Engineer: The target is Hypervirulence associated protein TUDOR domain-containing protein: MSEEFKQGDKVEWKTSQGKTTGEVEKKLTSPTEIKGHHVAASKDHPEYLVKSEKTGKEAAHKPDALDKVEE

The starting antibody Fv is: VH: EVQLVESGGGLVQPGRSLRLSCTASGFTLSYKKMDWVRQAPGKGLEWVAEIVQRGDKIHTEYAESVKGRFTISRDDSKSIVYLQMNSLRTEDTALYYCTRKYSLRTPSGVLRGMAVWGKGTTVTVSS VL: DIQMTQSPSSVSASVGDRVTITCRASQSVEDYLNWYQQKPGKAPKLLIYKATNLQSGVPSRFSGSGSGTDFTLTISSLQPEDFASYFCQQDFFLRYTFGGGTKVEME

Backbone model:
């Protein structure tokens, strides 16, 4: 089904200012707020908390917005 | 050994269709970025299309020159990437390469580039 | 789409020469710039990724520099096997684009 990510996985995603990279902090499986934004995560539609290596800022992203950096 | 082998090229008339295949071996196709790049005779390289799986969705992107005419697709169970080329034009004449675009952690940093290429398959569009 | 302008289009050089090839992007691509080598009748080969990093197996006489819009590939002492075409490619925007290429040929 969805691509599985683990804490510490390096990932890349698109922002309004271009591509950025960072690490997966945790899997989100229930509704929550990240930096004041509602995140409608569930067990069936998980999202992932990621932390940008450029800015240190955290955000939630759906699996289909993340590219895994291979080991 | 990682390998990409293209097939399906040939001589076709303008306006006709052709489907290219890229058979991948030595790695699992799932979640990898796969691209087509072409090179017209005596010319440089032109990126054509990319396909990647993100989560449970397939994402595709096309060069403007082929958008609406070409379709990239994949069959992970067969380890094949396809390029369906419709409404072919003489300017589509080229050697078509299949390539894997890496995002790979290495001791010197993250490799991000087209690190594996096939030998290409020739498409000639001529009356 | 990002235009990648590569110069020169060709250069005649001798073994031992220092060869410099430039690539200019129409917008900043940060350091997401790759260099490829292509010998006649062969597929392209990745030389340098992310502006400055040598791909495994690439000799140290190759080096890349630059960021933003202006990039350089340098061959410090040209060897016989280095006569080939070289292409830059931006990998920052989704519609990846290649430079027009530079042919390095024997003088």
């Amino acid at each position: 089904m969805s691509e599985e990510f683990k804490q510490g996985d390096k990932v890349e995603w698109k922002t309004s200012q271009g591509k950025t990279t960072g690490e997966v902090e945790k899997k989100l499986t229930s509704p929550t707020e990240i930096k004041g934004h509602h995140v409608a995560a569930s067990k069936d539609h998980p999202e992932y908390l990621v932390k940008s290596e450029k800015t240190g800022k955290e955000a939630a992203h759906k699996p289909d917005a993340l590219d895994k950096v291979e080991e | 050994e990682v390998q990409l082998v293209e097939s399906g090229g040939g001589l076709v008339q303008p306006g006709r269709s052709l489907r290219l295949s890229c058979t991948a071996s030595g790695f699992t196709l799932s979640y990898k970025k796969m691209d087509w790049v072409r090179q017209a005779p005596g010319k440089g390289l032109e990126w054509v299309a990319e396909i990647v799986q993100r989560g449970d969705k397939i994402h595709t992107e096309y060069a403007e020159s082929v958008k609406g005419r070409f379709t990239i697709s994949r069959d992970d169970s067969k380890s094949i990437v396809y390029l369906q080329m419709n409404s072919l034009r003489t300017e589509d004449t080229a050697l078509y390469y299949c390539t894997r675009k890496y995002s790979l952690r290495t001791p010197s940093g993250v490799l991000r580039g087209m690190a594996v290429w096939g030998k290409g398959t020739t498409v000639t569009v001529s009356s | 789409d990002i235009q990648m302008t590569q110069s020169p289009s060709s250069v005649s050089a001798s073994v031992g020469d220092r060869v410099t090839i430039t690539c200019r992007a129409s917008q900043s691509v940060e350091d997401y710039l790759n260099w490829y080598q292509q010998k006649p009748g062969k597929a392209p080969k990745l030389l340098i990724y992310k502006a400055t990093n040598l791909q495994s197996g690439v000799p140290s006489r190759f080096s890349g520099s630059g960021s933003g819009t202006d990039f350089t590939l340098t061959i410090s002492s040209l060897q016989p096997e280095d006569f080939a075409s070289y292409f830059c490619q931006q990998d920052f925007f989704l519609r990846y684009t290649f430079g027009g290429g530079t042919k390095v040929e024997m003088e």

Analyst: All structures and binding effects here are computed predictions, untested by experiment.

Engineer: Numbering each chain sequentially, with H: for heavy, L: for light and no prefix for the target, what's the likely effect of H:L104K, H:V110I and L:T52S together?

Analyst: A predicted gain in binding, so this variant becomes the template. In CDR-H3, H:V110 rests against V69, and the larger isoleucine also reaches K10. H:L104 lies against E70 and E71, whereas lysine keeps only the E70 contact, though its charge may suit that acidic stretch. H:S103 also gains a hydrogen bond to E12. Position L:52, in CDR-L2, has no lasting contact before or after. Since the changes come together, none can take the credit alone.

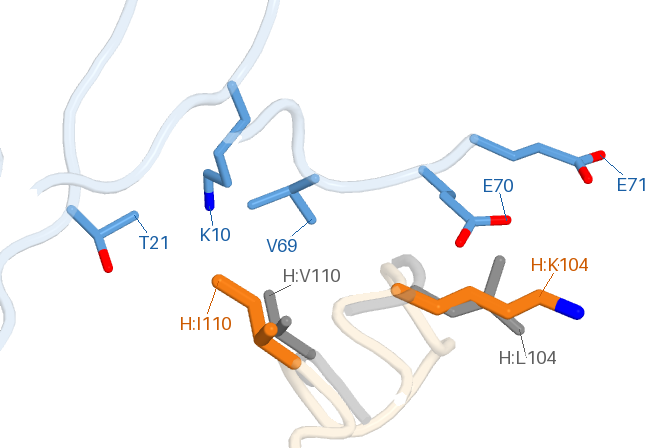
H:L104K and H:V110I near K10, V69, E70 and E71, with old side chains in gray, new ones in orange and target residues in blue. Each close-up shows one of several predicted models, with close polar atoms joined by dashes; some don't hold up in repeat predictions, and the text doesn't count them.

Engineer: Does H:R54V reduce binding to the target?

Analyst: Yes, predicted binding falls sharply. H:R54, in CDR-H2, lies along D64, A65 and D67 and forms a salt bridge with D67. With valine, the antibody has no reliable placement on the target. Presumably a short, neutral side chain can't replace arginine's reach and charge at this acidic patch.

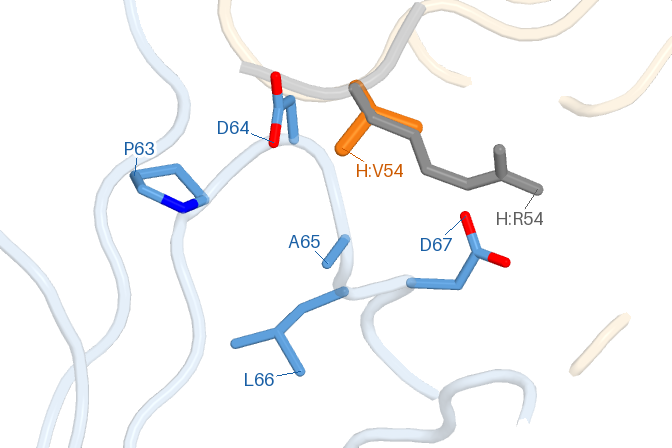
H:R54V overlaid on the template's pose, beside D64, A65 and D67.

Engineer: What happens to binding if we go with H:K57L?

Analyst: It's predicted to get weaker. This CDR-H2 lysine touches D64 and forms a salt bridge with it. Leucine still touches D64 but can't pair with its charge, which probably matters. Hydrogen bonds also disappear elsewhere, from H:Y31 to the E3 backbone, H:S103 to E12 and H:R112 to T21.

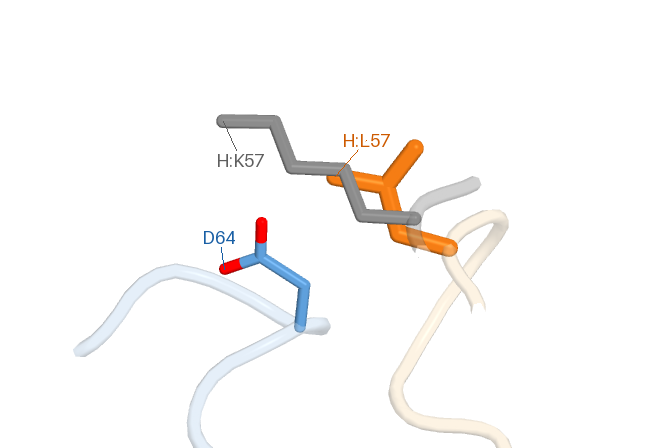
H:K57L next to D64.

Engineer: What's the likely effect of L:F93S?

Analyst: A loss in binding is expected. In CDR-L3, L:F93 sits against G18, while serine only grazes K14. Glycine leaves the backbone exposed, and a broad ring may cover it better than a small polar group. H:H59 gains contact with D64, but H:Y31 loses its packing and hydrogen bond with E3, and H:S103 loses its bond to E12.

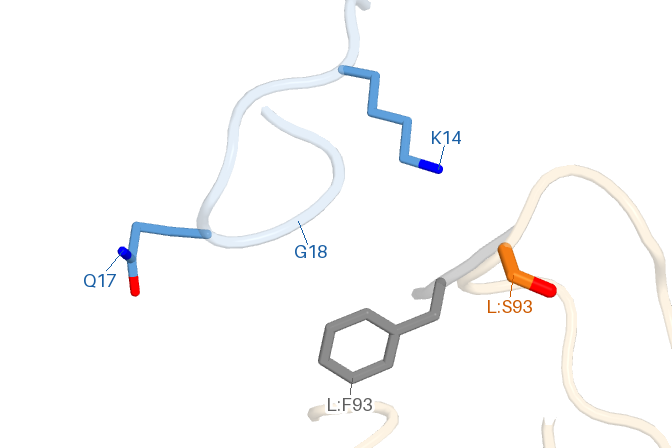
L:F93S with K14, Q17 and G18.

Engineer: Does H:R112Y reduce binding?

Analyst: No, it's predicted to increase it, and this variant is the new template. H:R112, in CDR-H3, makes a salt bridge with E12 and a hydrogen bond to T21. Tyrosine gives those up, instead lying against E12 and hydrogen bonding to it. L:E30 also settles against K54, and H:K101 no longer sits close to the like-charged K19. A snugger fit and less repulsion may outweigh the lost salt bridge.

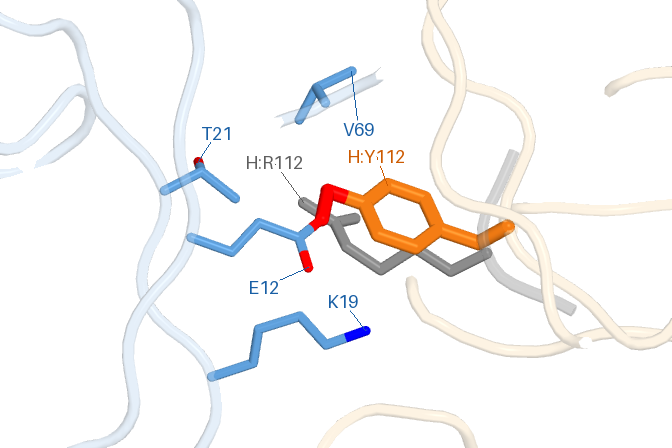
H:R112Y among E12, K19, T21 and V69.

Engineer: What happens if we go with H:H59Y?

Analyst: Modelled binding gets much weaker. H:H59, in CDR-H2, hydrogen bonds to the backbone of D64, and the tyrosine variant has no dependable bound structure. Such a bond needs the right distance and angle, so histidine's particular geometry may be what counts.

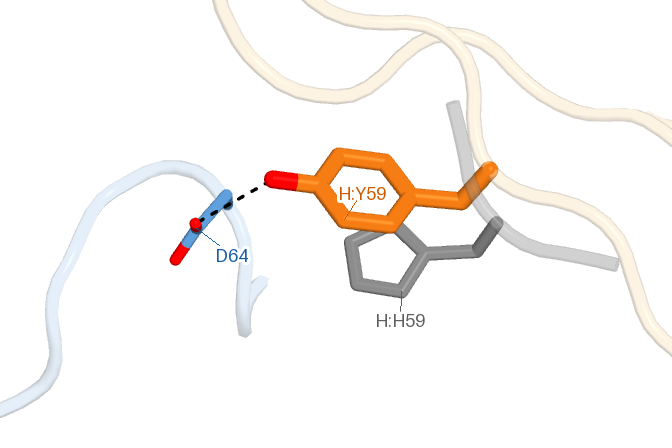
H:H59Y beside D64.

Engineer: What's the likely effect of H:K101Q?

Analyst: Binding is predicted to improve, and the change joins the template. Neither residue at this CDR-H3 position keeps a steady hold on the target, so direct contacts don't explain the gain. Elsewhere, H:R105 gains a salt bridge with E71 and L:F93 reaches Q17, while L:D91 loses its salt bridge with K19 and L:L94 loses contact with K14. The benefit may come indirectly, through how the loops settle.

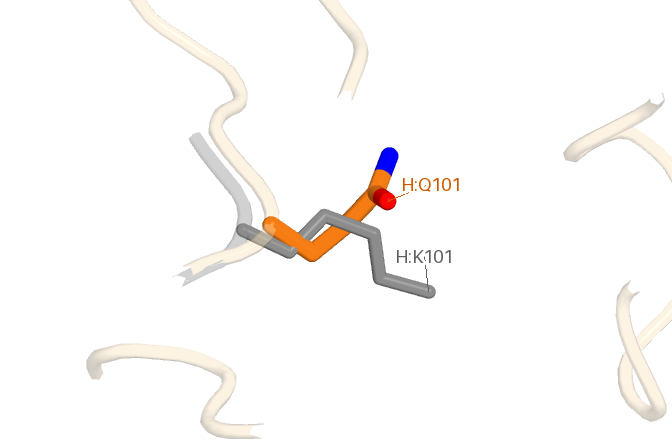
H:K101Q, with no target residue near enough to draw.

Engineer: Does H:H59N reduce binding to the target?

Analyst: Yes, it's expected to. Asparagine only brushes D64, and histidine's hydrogen bond to that backbone is gone. Both asparagine and tyrosine can donate hydrogen bonds, yet neither matches histidine here, which suggests that placement of the donor matters more than simply having one.

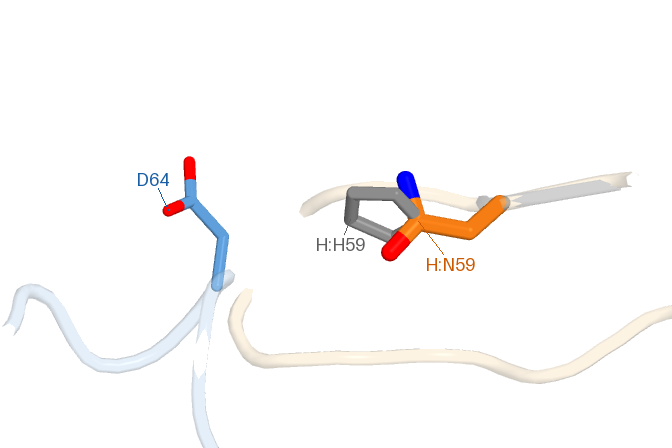
H:H59N beside D64.

Engineer: What happens to binding with L:E30W?

Analyst: It's predicted to drop steeply. L:E30, in CDR-L1, forms a salt bridge with K54. Tryptophan still lies against that lysine but offers no opposite charge. A large ring seems a poor substitute for the charge pair.

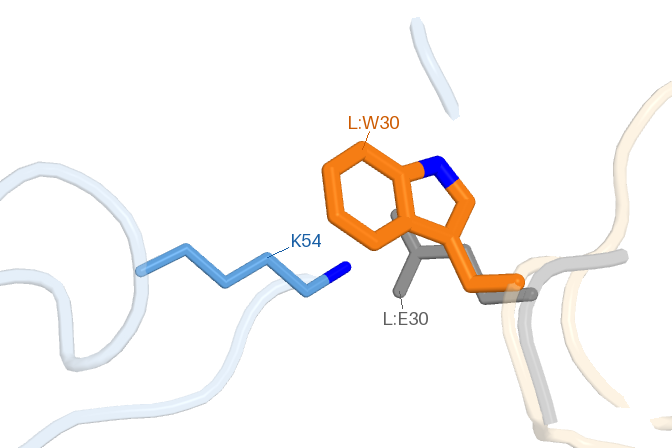
L:E30W next to K54.

Engineer: What's the likely effect of combining H:K33H, H:R54W and L:F92V?

Analyst: A large predicted loss. H:K33, in CDR-H1, forms salt bridges with E12 and D67, despite sitting near the positive K19. H:R54 also pairs with D67. L:F92, in CDR-L3, covers Q17, G18 and K19, and its backbone hydrogen bonds to that of K19. The variant can't be placed with confidence, so its contacts are unknown. Losing both charge pairing and aromatic cover could explain the result, but the blame can't be divided.

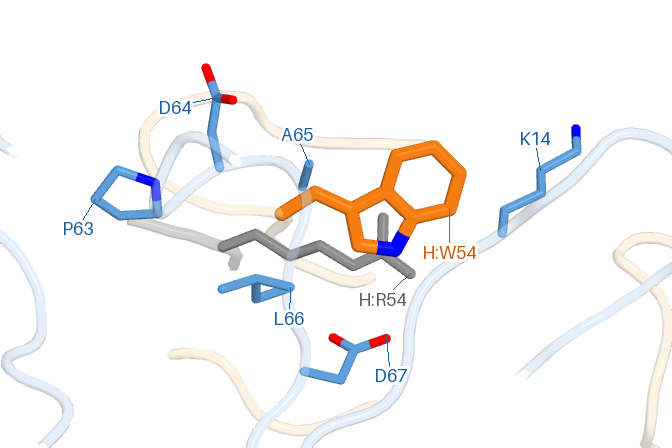
H:R54W from this variant, overlaid on the template's pose near K14, D64, A65 and D67.

Engineer: Does the combination of H:K33H, H:R54W and L:F92Y reduce binding?

Analyst: Yes, the predicted reduction is large, again with no trustworthy bound arrangement. Keeping an aromatic ring at L:92 doesn't rescue the combination. That casts suspicion on the shared heavy-chain changes, which remove positive partners of D67, although tyrosine could carry its own cost.

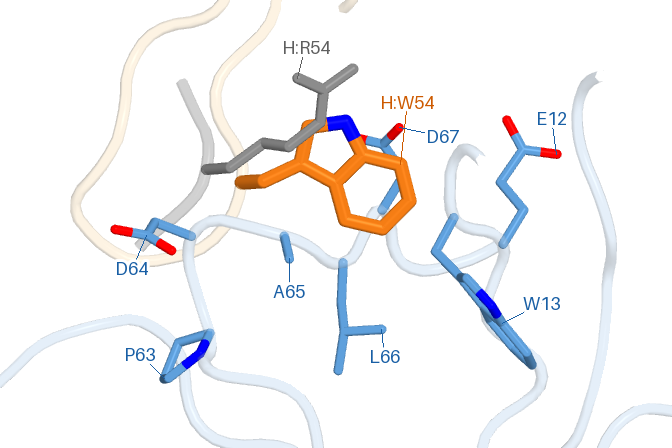
H:R54W from this variant, superimposed on the template's pose near E12, W13, D64 and D67.

Engineer: What happens if we go with H:I110S?

Analyst: Computed binding gets far weaker. H:I110 rests against K10 and V69, and with serine the antibody's position becomes uncertain. V69 and the hydrocarbon stem of K10 offer a nonpolar surface, which serine is probably too small and polar to cover.

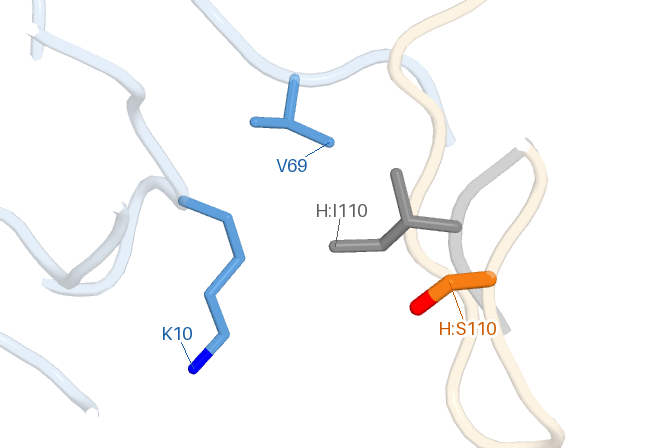
H:I110S with K10 and V69.

Engineer: What's the likely effect of L:F92E?

Analyst: A major loss in modelled binding. Glutamate still touches G18 and has a hydrogen bond to the K19 backbone, but it lacks phenylalanine's packing against Q17 and K19. Broad coverage of this stretch appears more valuable than a negative charge, even with a lysine nearby.

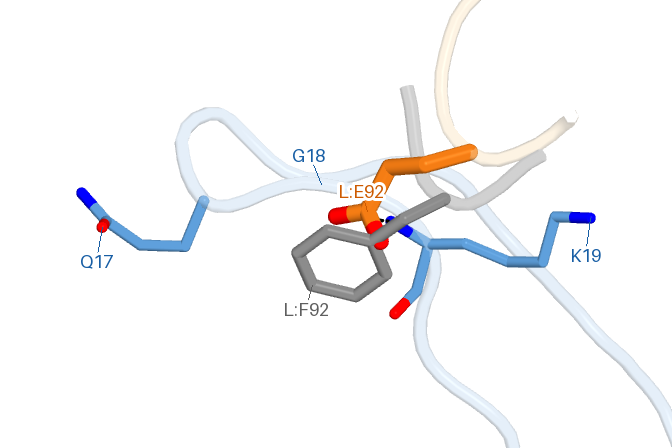
L:F92E against Q17, G18 and K19.

Engineer: Does H:I110Y reduce binding?

Analyst: Yes, by a wide margin in the prediction. Tyrosine loses isoleucine's contact with K10 and hardly meets V69, and the salt bridge between H:R105 and E71 goes too. Taken with serine, this suggests that the site suits a compact, branched hydrophobic side chain.

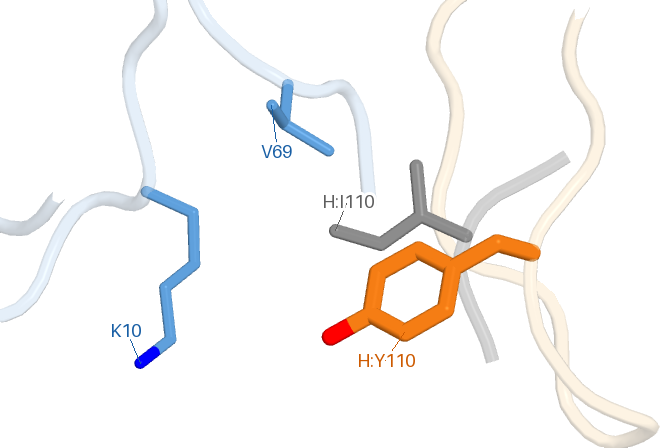
H:I110Y with K10 and V69.

Engineer: What happens to binding with H:R54W alone?

Analyst: It's expected to weaken greatly. Tryptophan touches D67 but loses arginine's salt bridge there and its contacts with D64 and A65. Other residues suffer too: H:K57 loses its salt bridge with D64, H:K33 its packing against D67, and H:Y31 its packing against E3. As with valine, the missing flexible, positive side chain is a plausible cause. This change could account for the earlier combined losses, though that doesn't clear the changes made alongside it.

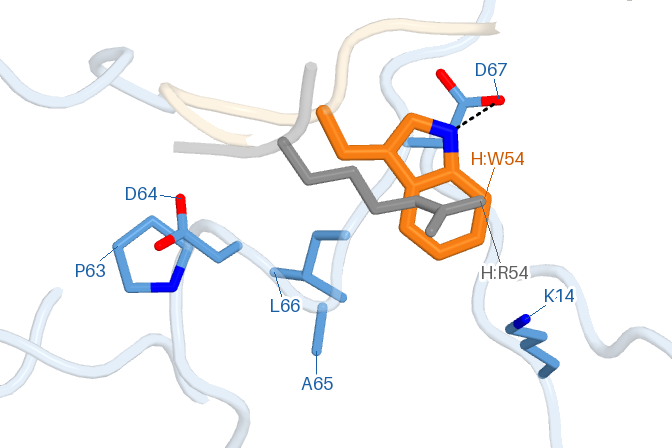
H:R54W near K14, D64, A65 and D67.

Engineer: Which design comes out best overall?

Analyst: The template carrying H:K101Q, H:L104K, H:V110I, H:R112Y and L:T52S. It's predicted to bind far better than the start, with moderate confidence in the modelled interface.

Its sequence is: VH: EVQLVESGGGLVQPGRSLRLSCTASGFTLSYKKMDWVRQAPGKGLEWVAEIVQRGDKIHTEYAESVKGRFTISRDDSKSIVYLQMNSLRTEDTALYYCTRQYSKRTPSGILYGMAVWGKGTTVTVSS VL: DIQMTQSPSSVSASVGDRVTITCRASQSVEDYLNWYQQKPGKAPKLLIYKASNLQSGVPSRFSGSGSGTDFTLTISSLQPEDFASYFCQQDFFLRYTFGGGTKVEME

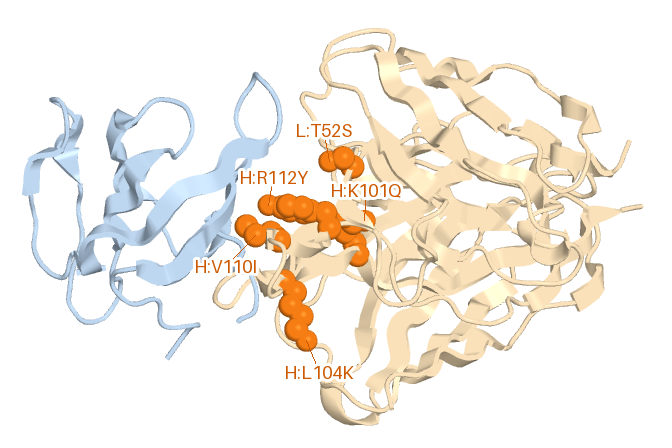
The whole final complex, with the target in pale blue, the binder in pale orange and side chains that differ from the start as orange spheres.

Engineer: So what does this target want from a binder?

Analyst: The predictions favor long, positive side chains facing its acidic residues, most clearly H:R54 at D67 and H:K57 at D64. H:K33 pairs with E12 and D67, H:R100 with E70 and H:R105 with E71, while H:S103 and H:R105 bond backbone to backbone with E70, though no variant isolates those roles. At K54 the charges reverse, and glutamate is favored at L:30.

They also favor particular shapes: histidine at H:59 for the D64 backbone, a compact hydrophobic residue at H:110 for K10 and V69, and phenylalanines at L:92 and L:93 over Q17 and G18. Positive charge isn't preferred everywhere. Glutamine at H:101 and tyrosine at H:112 fare better than the basic residues that start out near K19, although neither has a steady target contact in the final model.

The changes to avoid, on these predictions, are trading the salt bridges at H:54, H:57 or L:30 for hydrophobic contact, replacing H:H59 with tyrosine or asparagine, putting serine or a bulky ring at H:110, and swapping the CDR-L3 phenylalanines for small polar or acidic side chains.